The target is a DsbA family protein from Fructilactobacillus, possibly a single domain of it. The site combines helices, running through Lys64 and Met134, with neighbouring strands.

Target sequence: MFEVYLFVNPACLKCLNSEREVTKVTEKLNCKVCLRFIPFISLGSINEANLLHIDSYQMTIDYKAALYQGGKKGRQFLQLIQELTLVKKRNYNDELAYHAALAVNLDLDMFKEDRLSSMVKENVSSDQKLVQEMGITNHDSLVMFDCNSSEHGVLVEKINNSQLKELFSDVINRNSFYNLKKLPNLRVL

Starting nanobody (VHH): QVQLVETGGGLVQAGGSLRLSCAASGRYFSRNNIAWFRQAPGTEREFVALITRRGSTNYADSVKGRFVISRDNDKNMAYLQMNSLKSEDTAIYYCGASFTDFFFVLTKAERYNYWGQGTQVTVSS

Structure prediction before any mutation:
């Protein structure tokens, strides 16, 4: 069993594409993979989103609130609000958030409460400190753990689709991190 | 904004059983990952067991097969069933809560946002 953490900028179209590819690849594996999308919020990423009039912080808050109702539902919520804002060019506001919550079958009252809570703000802040402590400096970074054999994770920065397919092909064939040392952007955590 | 209270500690003979409870105040219990840690005199706080908000569990090697963690979100409760107790299980047991999505870090005490006051477990030979 493997755990996969993909670090994503909610306001980044490239990240939406990576999320889709990781989902496709991990669903086709013959071993169990637990997939998580972790927001990457940096001063640079916030400034980029603001220049595009995209409230990436509120999108992050709302994604975290959705995650309290399930990992799959949370990921579906994130991808839907990314599609609506980044592809369909709609403004991110409460109406769009509530539309997305209903579309992925969230409890709307719970979602409304959680997105306003100090708890979700604390969660976002705490997880961003951990992102910094782990030395993750870029979105499109991926961390993977083999839950059966390793106490340490492997970080791959700026992963692209071909590296993603190669990485998961190795995991299937060897049930290990054997060929990861061939990736130029790899380090052990 | 979560307050935790541990109960169920006490004195028990080796080979015996004990059930610890962690009661949470507040309305956000279901959003938390919950863990038990323990601390013996002269040692650092040691990971015992965790249950994520999605119900996945993990155990320290020293307690695997003897301890069972569970949760009841309707009652805002988490439990640690401790069986086949040994003298080395003697410690203060702490319930911790964390909101993190980084489940792989949950074996580390510094990743928990909220703690109870602890309950003493003493295993006599």
């Amino acid at each position: 069993m493997f755990e996969v953490y993909l670090f994503v900028n909610p306001a980044c179209l490239k990240c939406l594409n990576s999320e889709r590819e990781v989902t496709k690849v991990t669903e086709k594996l013959n071993c169990k993979v637990c997939l998580r999308f972790i927001p990457f919020i940096s001063l640079g990423s916030i400034n980029e989103a603001n220049l595009l009039h995209i409230d990436s912080y509120q999108m992050t808050i709302d994604y975290k609130a959705a995650l309290y109702q399930g990992g799959k539902k949370g990921r579906q919520f994130l991808q839907l609000i990314q599609e609506l804002t980044l592809v369909k060019k709609r403004n991110y506001n409460d109406e769009l958030a509530y539309h997305a919550a209903l579309a992925v079958n969230l409890d709307l009252d719970m979602f409304k409460e959680d997105r306003l809570s100090s708890m979700v703000k604390e969660n976002v802040s705490s997880d961003q400190k951990l992102v910094q402590e782990m030395g993750i400096t870029n979105h499109d970074s991926l961390v993977m753990f083999d839950c059966n054999s390793s106490e340490h994770g492997v970080l791959v920065e700026k992963i692209n689709n071909s590296q993603l397919k190669e990485l998961f092909s190795d995991v299937i064939n060897r049930n290990s991190f054997y060929n990861l040392k061939k990736l130029p952007n790899l380090r052990v955590l | 904004q979560v307050q935790l209270v541990e109960t169920g500690g006490g004195l028990v003979q080796a080979g015996g059983s004990l059930r610890l409870s962690c009661a949470a105040s507040g309305r956000y219990f279901s959003r938390n990952n919950i863990a038990w840690f323990r601390q013996a005199p002269g040692t650092e706080r040691e990971f015992v067991a965790l249950i994520t908000r999605r119900g996945s569990t993990n155990y320290a090697d020293s307690v695997k097969g003897r301890f069972v963690i569970s949760r009841d979100n309707d009652k805002n409760m988490a439990y640690l069933q401790m069986n086949s107790l040994k003298s080395e299980d003697t410690a203060i047991y702490y319930c911790g809560a964390s909101f993190t999505d980084f489940f792989f870090v949950l074996t580390k005490a510094e990743r928990y946002n909220y703690w109870g006051q602890g309950t003493q477990v003493t295993v006599s030979s």

Numbering is sequential along each chain rather than an antibody scheme, and mutations always belong to the binder. All structures and outcomes are computed predictions, untested by experiment. Each mutant is compared with its parent, the best design so far.

## Mutant 1: R31K/F99L/F102Y/Y114G

Binder Arg31 pairs with target Asp114, Phe99 rests on Met119, and Tyr114 hydrogen-bonds to Glu122. Phe102 sits among target Phe7, Ile38, Leu130, Val131 and Met134. Versus the parent, this mutant is predicted to be much the weaker binder. Its placement is too uncertain to interpret.

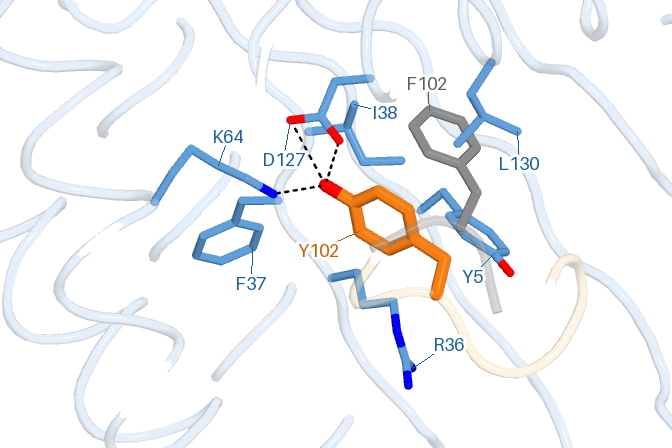
F102Y near target Ile38, Asp127 and Leu130, with the old side chain gray, the new one orange and target residues blue. Throughout, dashed lines are the polar contacts of just the one model drawn; the text follows the consensus of the predictions, so the two can differ.

## Mutant 2: T100K/F102Q

In CDR3, Thr100 hydrogen-bonds to target Asp127 and Phe102 fills the hydrophobic pocket. The mutant is modelled as a worse binder than the parent. Lys100 bonds to target Ser126 instead, and Gln102 lies against Arg36 and Leu67. Polar glutamine probably suits the pocket poorly.

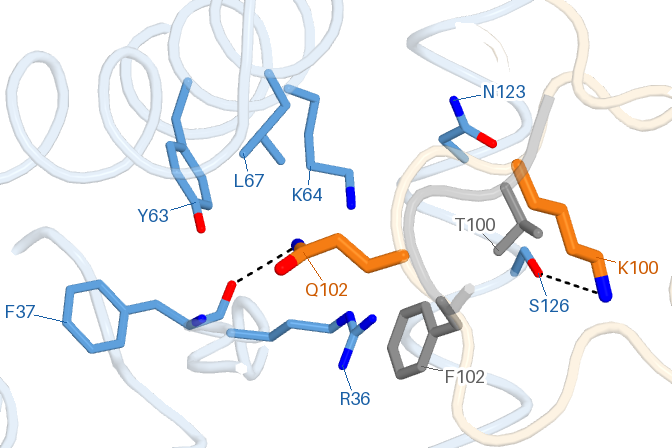
F102Q/T100K near target Arg36, Leu67 and Ser126, with the old binder laid onto the new pose.

## Mutant 3: D101N/Y114S

Binder Asp101 forms a salt bridge with target Lys64, and Tyr114 bonds to Glu122. Introducing these mutations sharply lowers predicted affinity. Neutral Asn101 only grazes the target and Ser114 has no lasting contact, so either lost polar link may matter.

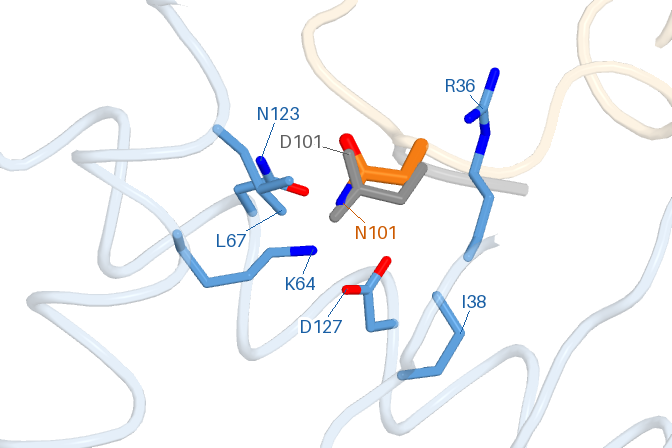
D101N near target Lys64 and Asp127.

## Mutant 4: R54K/V105I

Arg54 in CDR2 brushes target Leu67, Gly70 and Gly71, while Val105 brushes Leu130. Against the parent, this is probably the weaker binder. Ile105 packs against target Leu130, but binder Phe102 loses Val131 and Asp101 loses its backbone bond to Asp127. The extra bulk may displace CDR3.

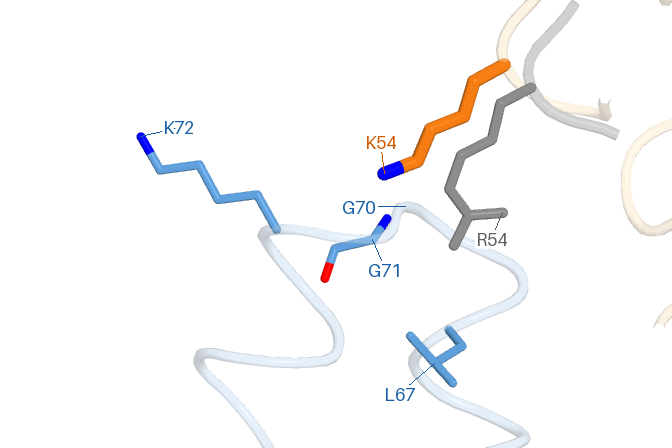
R54K near target Leu67, Gly70 and Gly71.

## Mutant 5: R31K/D101T

Binder Arg31 and Asp101 form salt bridges with target Asp114 and Lys64, respectively. The mutant is computed to bind far worse than the parent. Lys31 bonds to the backbone of target Tyr68, and Thr101 to Lys64 and Asp127. These hydrogen bonds seem poor substitutes for the charge pairs.

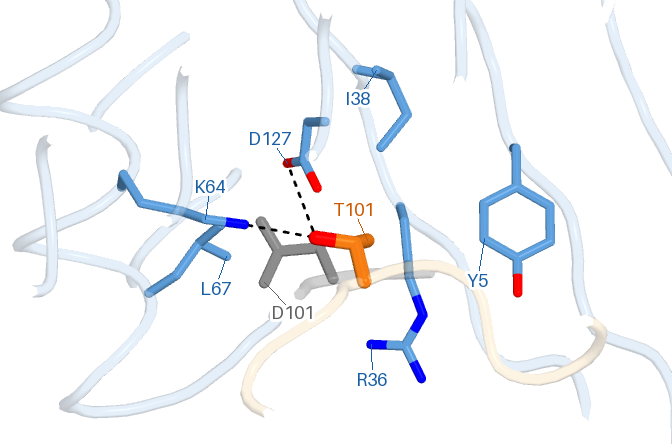
D101T near target Arg36, Lys64 and Asp127.

## Mutant 6: R31K/F99W/T100A/R111Y

Binder Arg31, Phe99 and Thr100 meet target Asp114, Met119 and Asp127, respectively, and Arg111 pairs with Glu133. These mutations greatly reduce expected affinity. No reliable pose emerges, leaving the cause open.

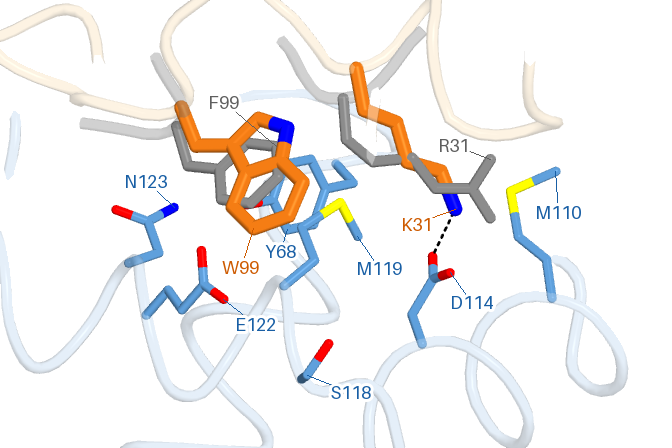
F99W/R31K near target Tyr68, Asp114 and Met119.

## Mutant 7: F99V/E110K

Binder Phe99 packs against target Met119 and Asn123, with a backbone bond to the latter, while Glu110 has no stable partner. Versus the parent, this is probably the stronger binder, and both mutations carry forward. Val99 keeps those contacts, suggesting that a ring is unnecessary. Lys110 only skims the target's C-terminus, so the contacts leave the gain unexplained.

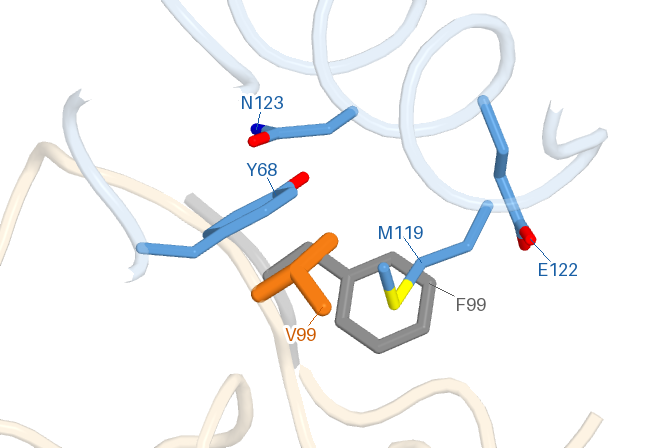
F99V near target Met119 and Asn123.

## Mutant 8: N32L/R53Y

Asn32 in CDR1 grazes target Met119, and Arg53 in CDR2 lies against Tyr68. The mutant is predicted to bind better and becomes the parent. Leu32 now packs on target Met119, and Tyr53 on Tyr68. Both plausibly match these nonpolar surfaces better, though their shares cannot be separated.

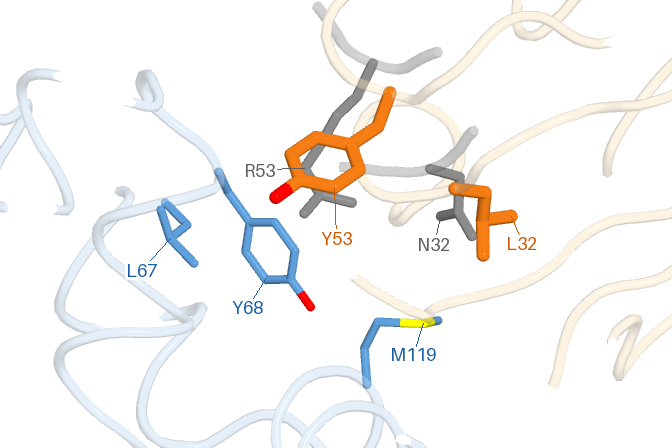
R53Y/N32L near target Tyr68 and Met119.

## Mutant 9: R54Y/T100D

Binder Arg54 now touches target Gly71, close to the like-charged Arg36, and Thr100 bonds to Asp127. Introducing the pair lowers modelled affinity steeply. Tyr54 reaches target Glu3, Cys34 and Arg36, but binder Tyr53 leaves Tyr68. Asp100 turns to target Ser126, perhaps repelled by Asp127.

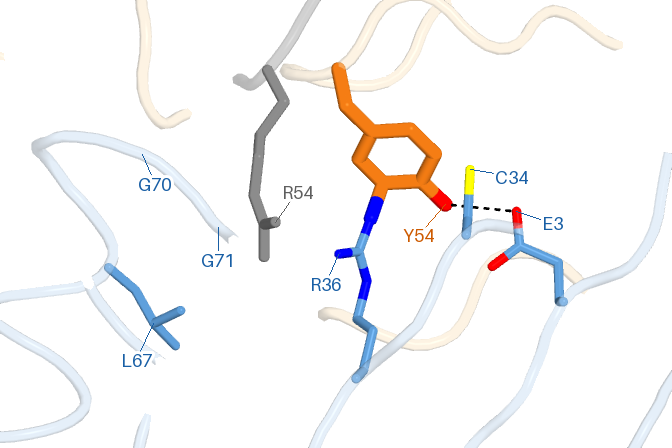
R54Y near target Glu3, Cys34 and Arg36.

## Mutant 10: T52N/R54G/S56E/T57I

Of these CDR2 residues, only Arg54 holds a steady contact, at target Gly71 near Arg36. Against the parent, this is likely the stronger binder, and the whole set carries forward. Gly54 removes a positive charge near target Arg36, while Glu56 forms a salt bridge with it. Better charge matching is a plausible cause, as Asn52 and Ile57 make little or no contact.

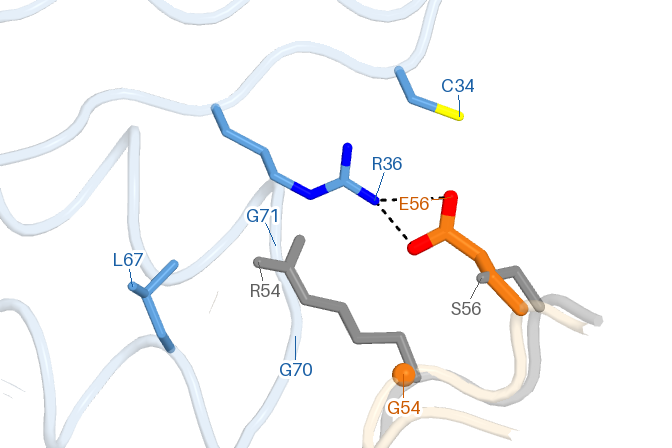
R54G/S56E near target Arg36 and Gly71.

## Mutant 11: R27K/R31L/Y53L/F103M

Binder Arg27 and Arg31 pair with target Glu113 and Asp114, Tyr53 rests on Tyr68, and Phe103 on Glu3. The mutant is modelled as a much worse binder than the parent. Lys27 keeps the salt bridge and Met103 keeps the old contacts. Suspicion falls on Leu31, which cannot pair with target Asp114, and Leu53, which loses Tyr68.

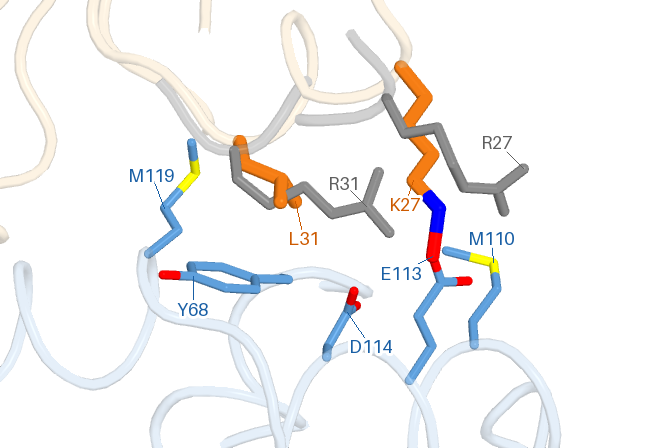
R31L/R27K near target Tyr68, Glu113 and Asp114.

## Mutant 12: R27S/F103G

Binder Arg27 pairs with target Glu113, while Phe103 packs on Glu3 and bonds through its backbone to Tyr5. These mutations markedly lower predicted affinity. Only the backbone bond survives. The lost salt bridge, lost packing or glycine's flexibility could each contribute.

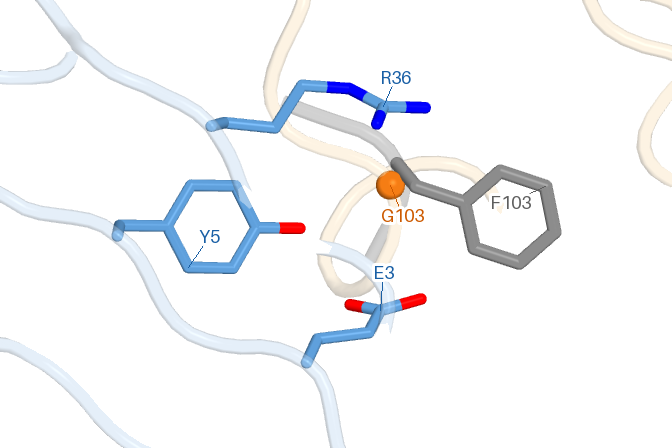
F103G near target Glu3 and Tyr5.

## Mutant 13: Y28R/T100N/F102S/V105S

Binder Tyr28 rests on target Ser117 and Met119, Thr100 bonds to Asp127, Phe102 fills the pocket, and Val105 touches Leu130. Versus the parent, this is probably a far weaker binder. Arg28 gains salt bridges to target Glu113 and Asp114, but Asn100 shifts to Ser126, Ser102 only bonds to Tyr5, and Ser105 detaches. The new charge pairs apparently cannot offset the lost hydrophobic packing.

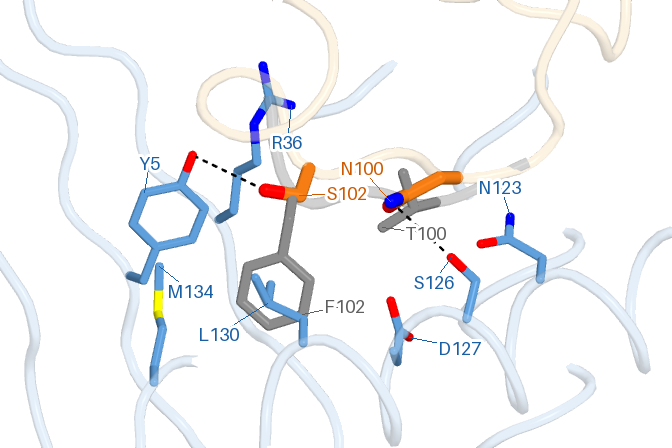
F102S/T100N near target Tyr5, Ser126 and Asp127.

## Mutant 14: Y53S/E56I/T107S/N113D

Binder Tyr53 meets target Tyr68, Glu56 pairs with Arg36, and Asn113 bonds to Glu122. Thr107 has no regular partner. The mutant is expected to bind much worse than the parent. All those links disappear, and Ile56 moves to target Met1, Glu3 and Cys147. Binder Arg31 also loses Asp114, suggesting a wider shift.

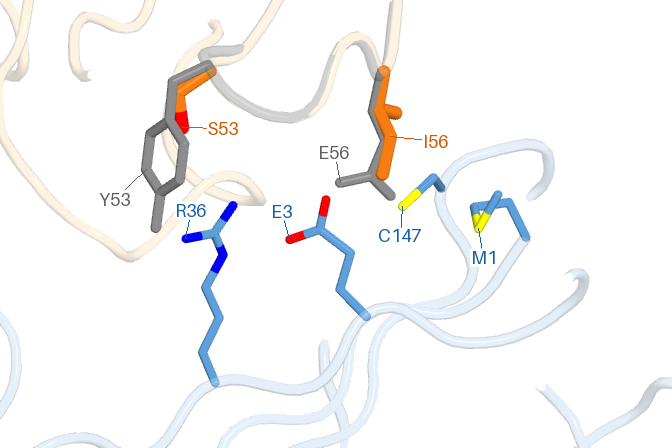
E56I/Y53S near target Glu3, Arg36 and Cys147, with the old binder laid onto the new pose.

## Mutant 15: Y53R/E56K/D101S/F104W

Binder Tyr53 touches target Tyr68, Glu56 and Asp101 pair with Arg36 and Lys64, and Phe104 covers Tyr5, Met134 and Phe145. Introducing these mutations lowers computed affinity. Arg53 stays on target Tyr68, Lys56 pairs with Glu3, Ser101 hydrogen-bonds to Lys64, and Trp104 extends to Val143 and His152. Removing both acids may outweigh these additions.

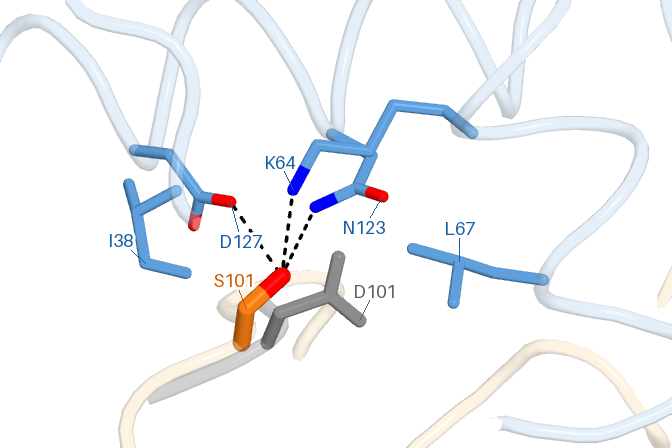
D101S near target Lys64, Asn123 and Asp127.

## Mutant 16: L32V/F103Y

Binder Leu32 packs against target Met119, and Phe103 against Glu3. This mutant is probably about as good a binder as the parent, which is retained. Val32 keeps target Met119, and Tyr103 preserves the old contacts while adding Arg36. Both positions seem to tolerate conservative changes.

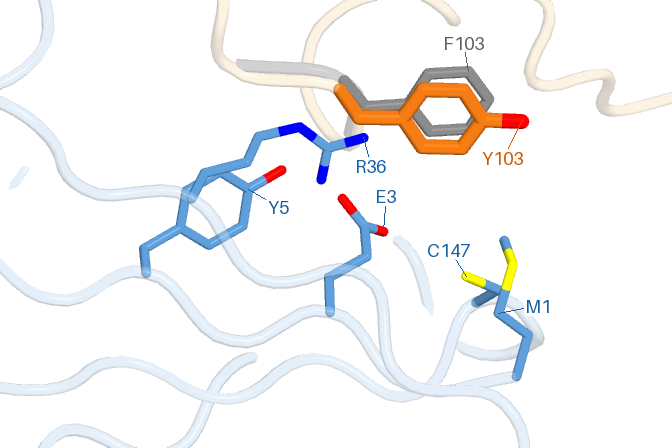
F103Y near target Glu3, Tyr5 and Arg36.

## Mutant 17: T100R/F102E

Binder Thr100 bonds to target Asp127, and Phe102 occupies the adjacent pocket. The mutant is predicted to be a far worse binder than the parent. Arg100 pairs with target Asp127 but approaches the positive Lys64, which loses binder Asp101. Glu102 gives up most pocket contacts and sits near the negative Asp127. Repulsion and lost packing probably combine.

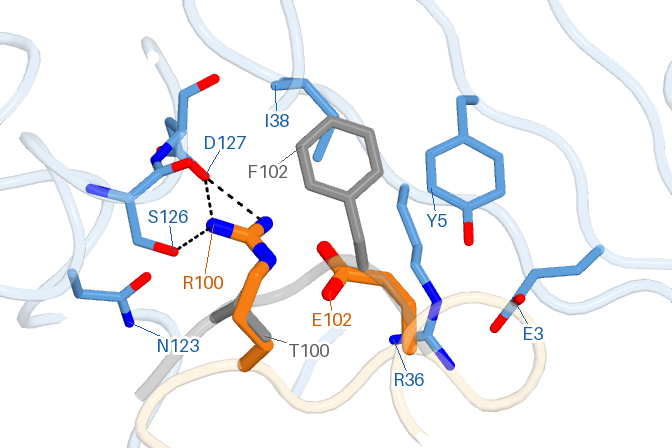
F102E/T100R near target Tyr5, Arg36 and Asp127.

## Mutant 18: Y53P/Y114F

Binder Tyr53 packs on target Tyr68, and Tyr114 packs against and hydrogen-bonds to Glu122. These mutations strongly reduce expected affinity. Neither replacement keeps a steady contact. Proline likely lacks the reach, and phenylalanine has no hydroxyl to donate a bond.

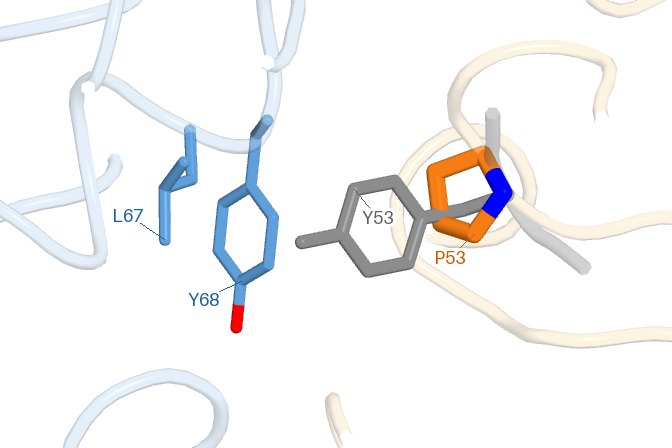
Y53P near target Leu67 and Tyr68.

## What the target wants

The best design is mutant 10, carrying N32L/T52N/R53Y/R54G/S56E/T57I/F99V/E110K. It has a confidently modelled interface and is predicted to bind far better than the start.

Final sequence: QVQLVETGGGLVQAGGSLRLSCAASGRYFSRLNIAWFRQAPGTEREFVALINYGGEINYADSVKGRFVISRDNDKNMAYLQMNSLKSEDTAIYYCGASVTDFFFVLTKAKRYNYWGQGTQVTVSS

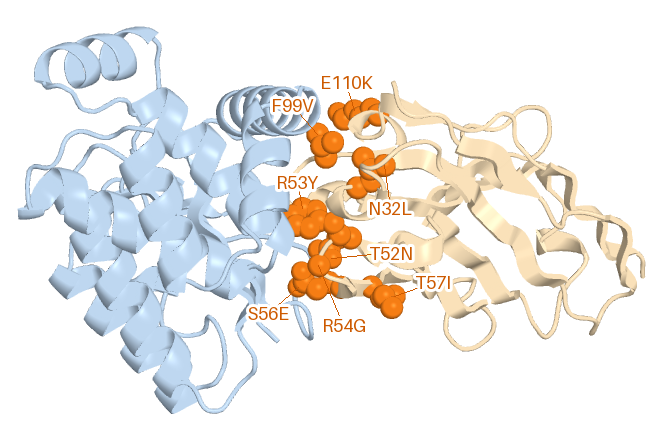
The final complex, with the target pale blue, the binder pale orange and side chains that differ from the start as orange spheres.

Because mutations always come in groups, these preferences are inferences. The predictions favor a hydrophobic CDR3 core: Phe102 in the pocket around target Phe7, Ile38 and Leu130, Phe104 against Met134 and Phe145, and an aromatic residue at 103 whose backbone bonds to Tyr5. They also favor aliphatic residues at binder positions 32 and 99 against target Met119, and Tyr53 against Tyr68.

Around this core, the favored charges complement the target: binder Arg27, Arg31 and Arg111 face Glu113, Asp114 and Glu133, while Glu56 and Asp101 face Arg36 and Lys64. Binder Thr100 and Tyr114 supply hydrogen bonds to target Asp127 and Glu122.

The predictions argue against polar or charged residues at binder position 102, charges at 100, small side chains at 53, removing the hydroxyl at 114, and trading established salt bridges for new contacts elsewhere.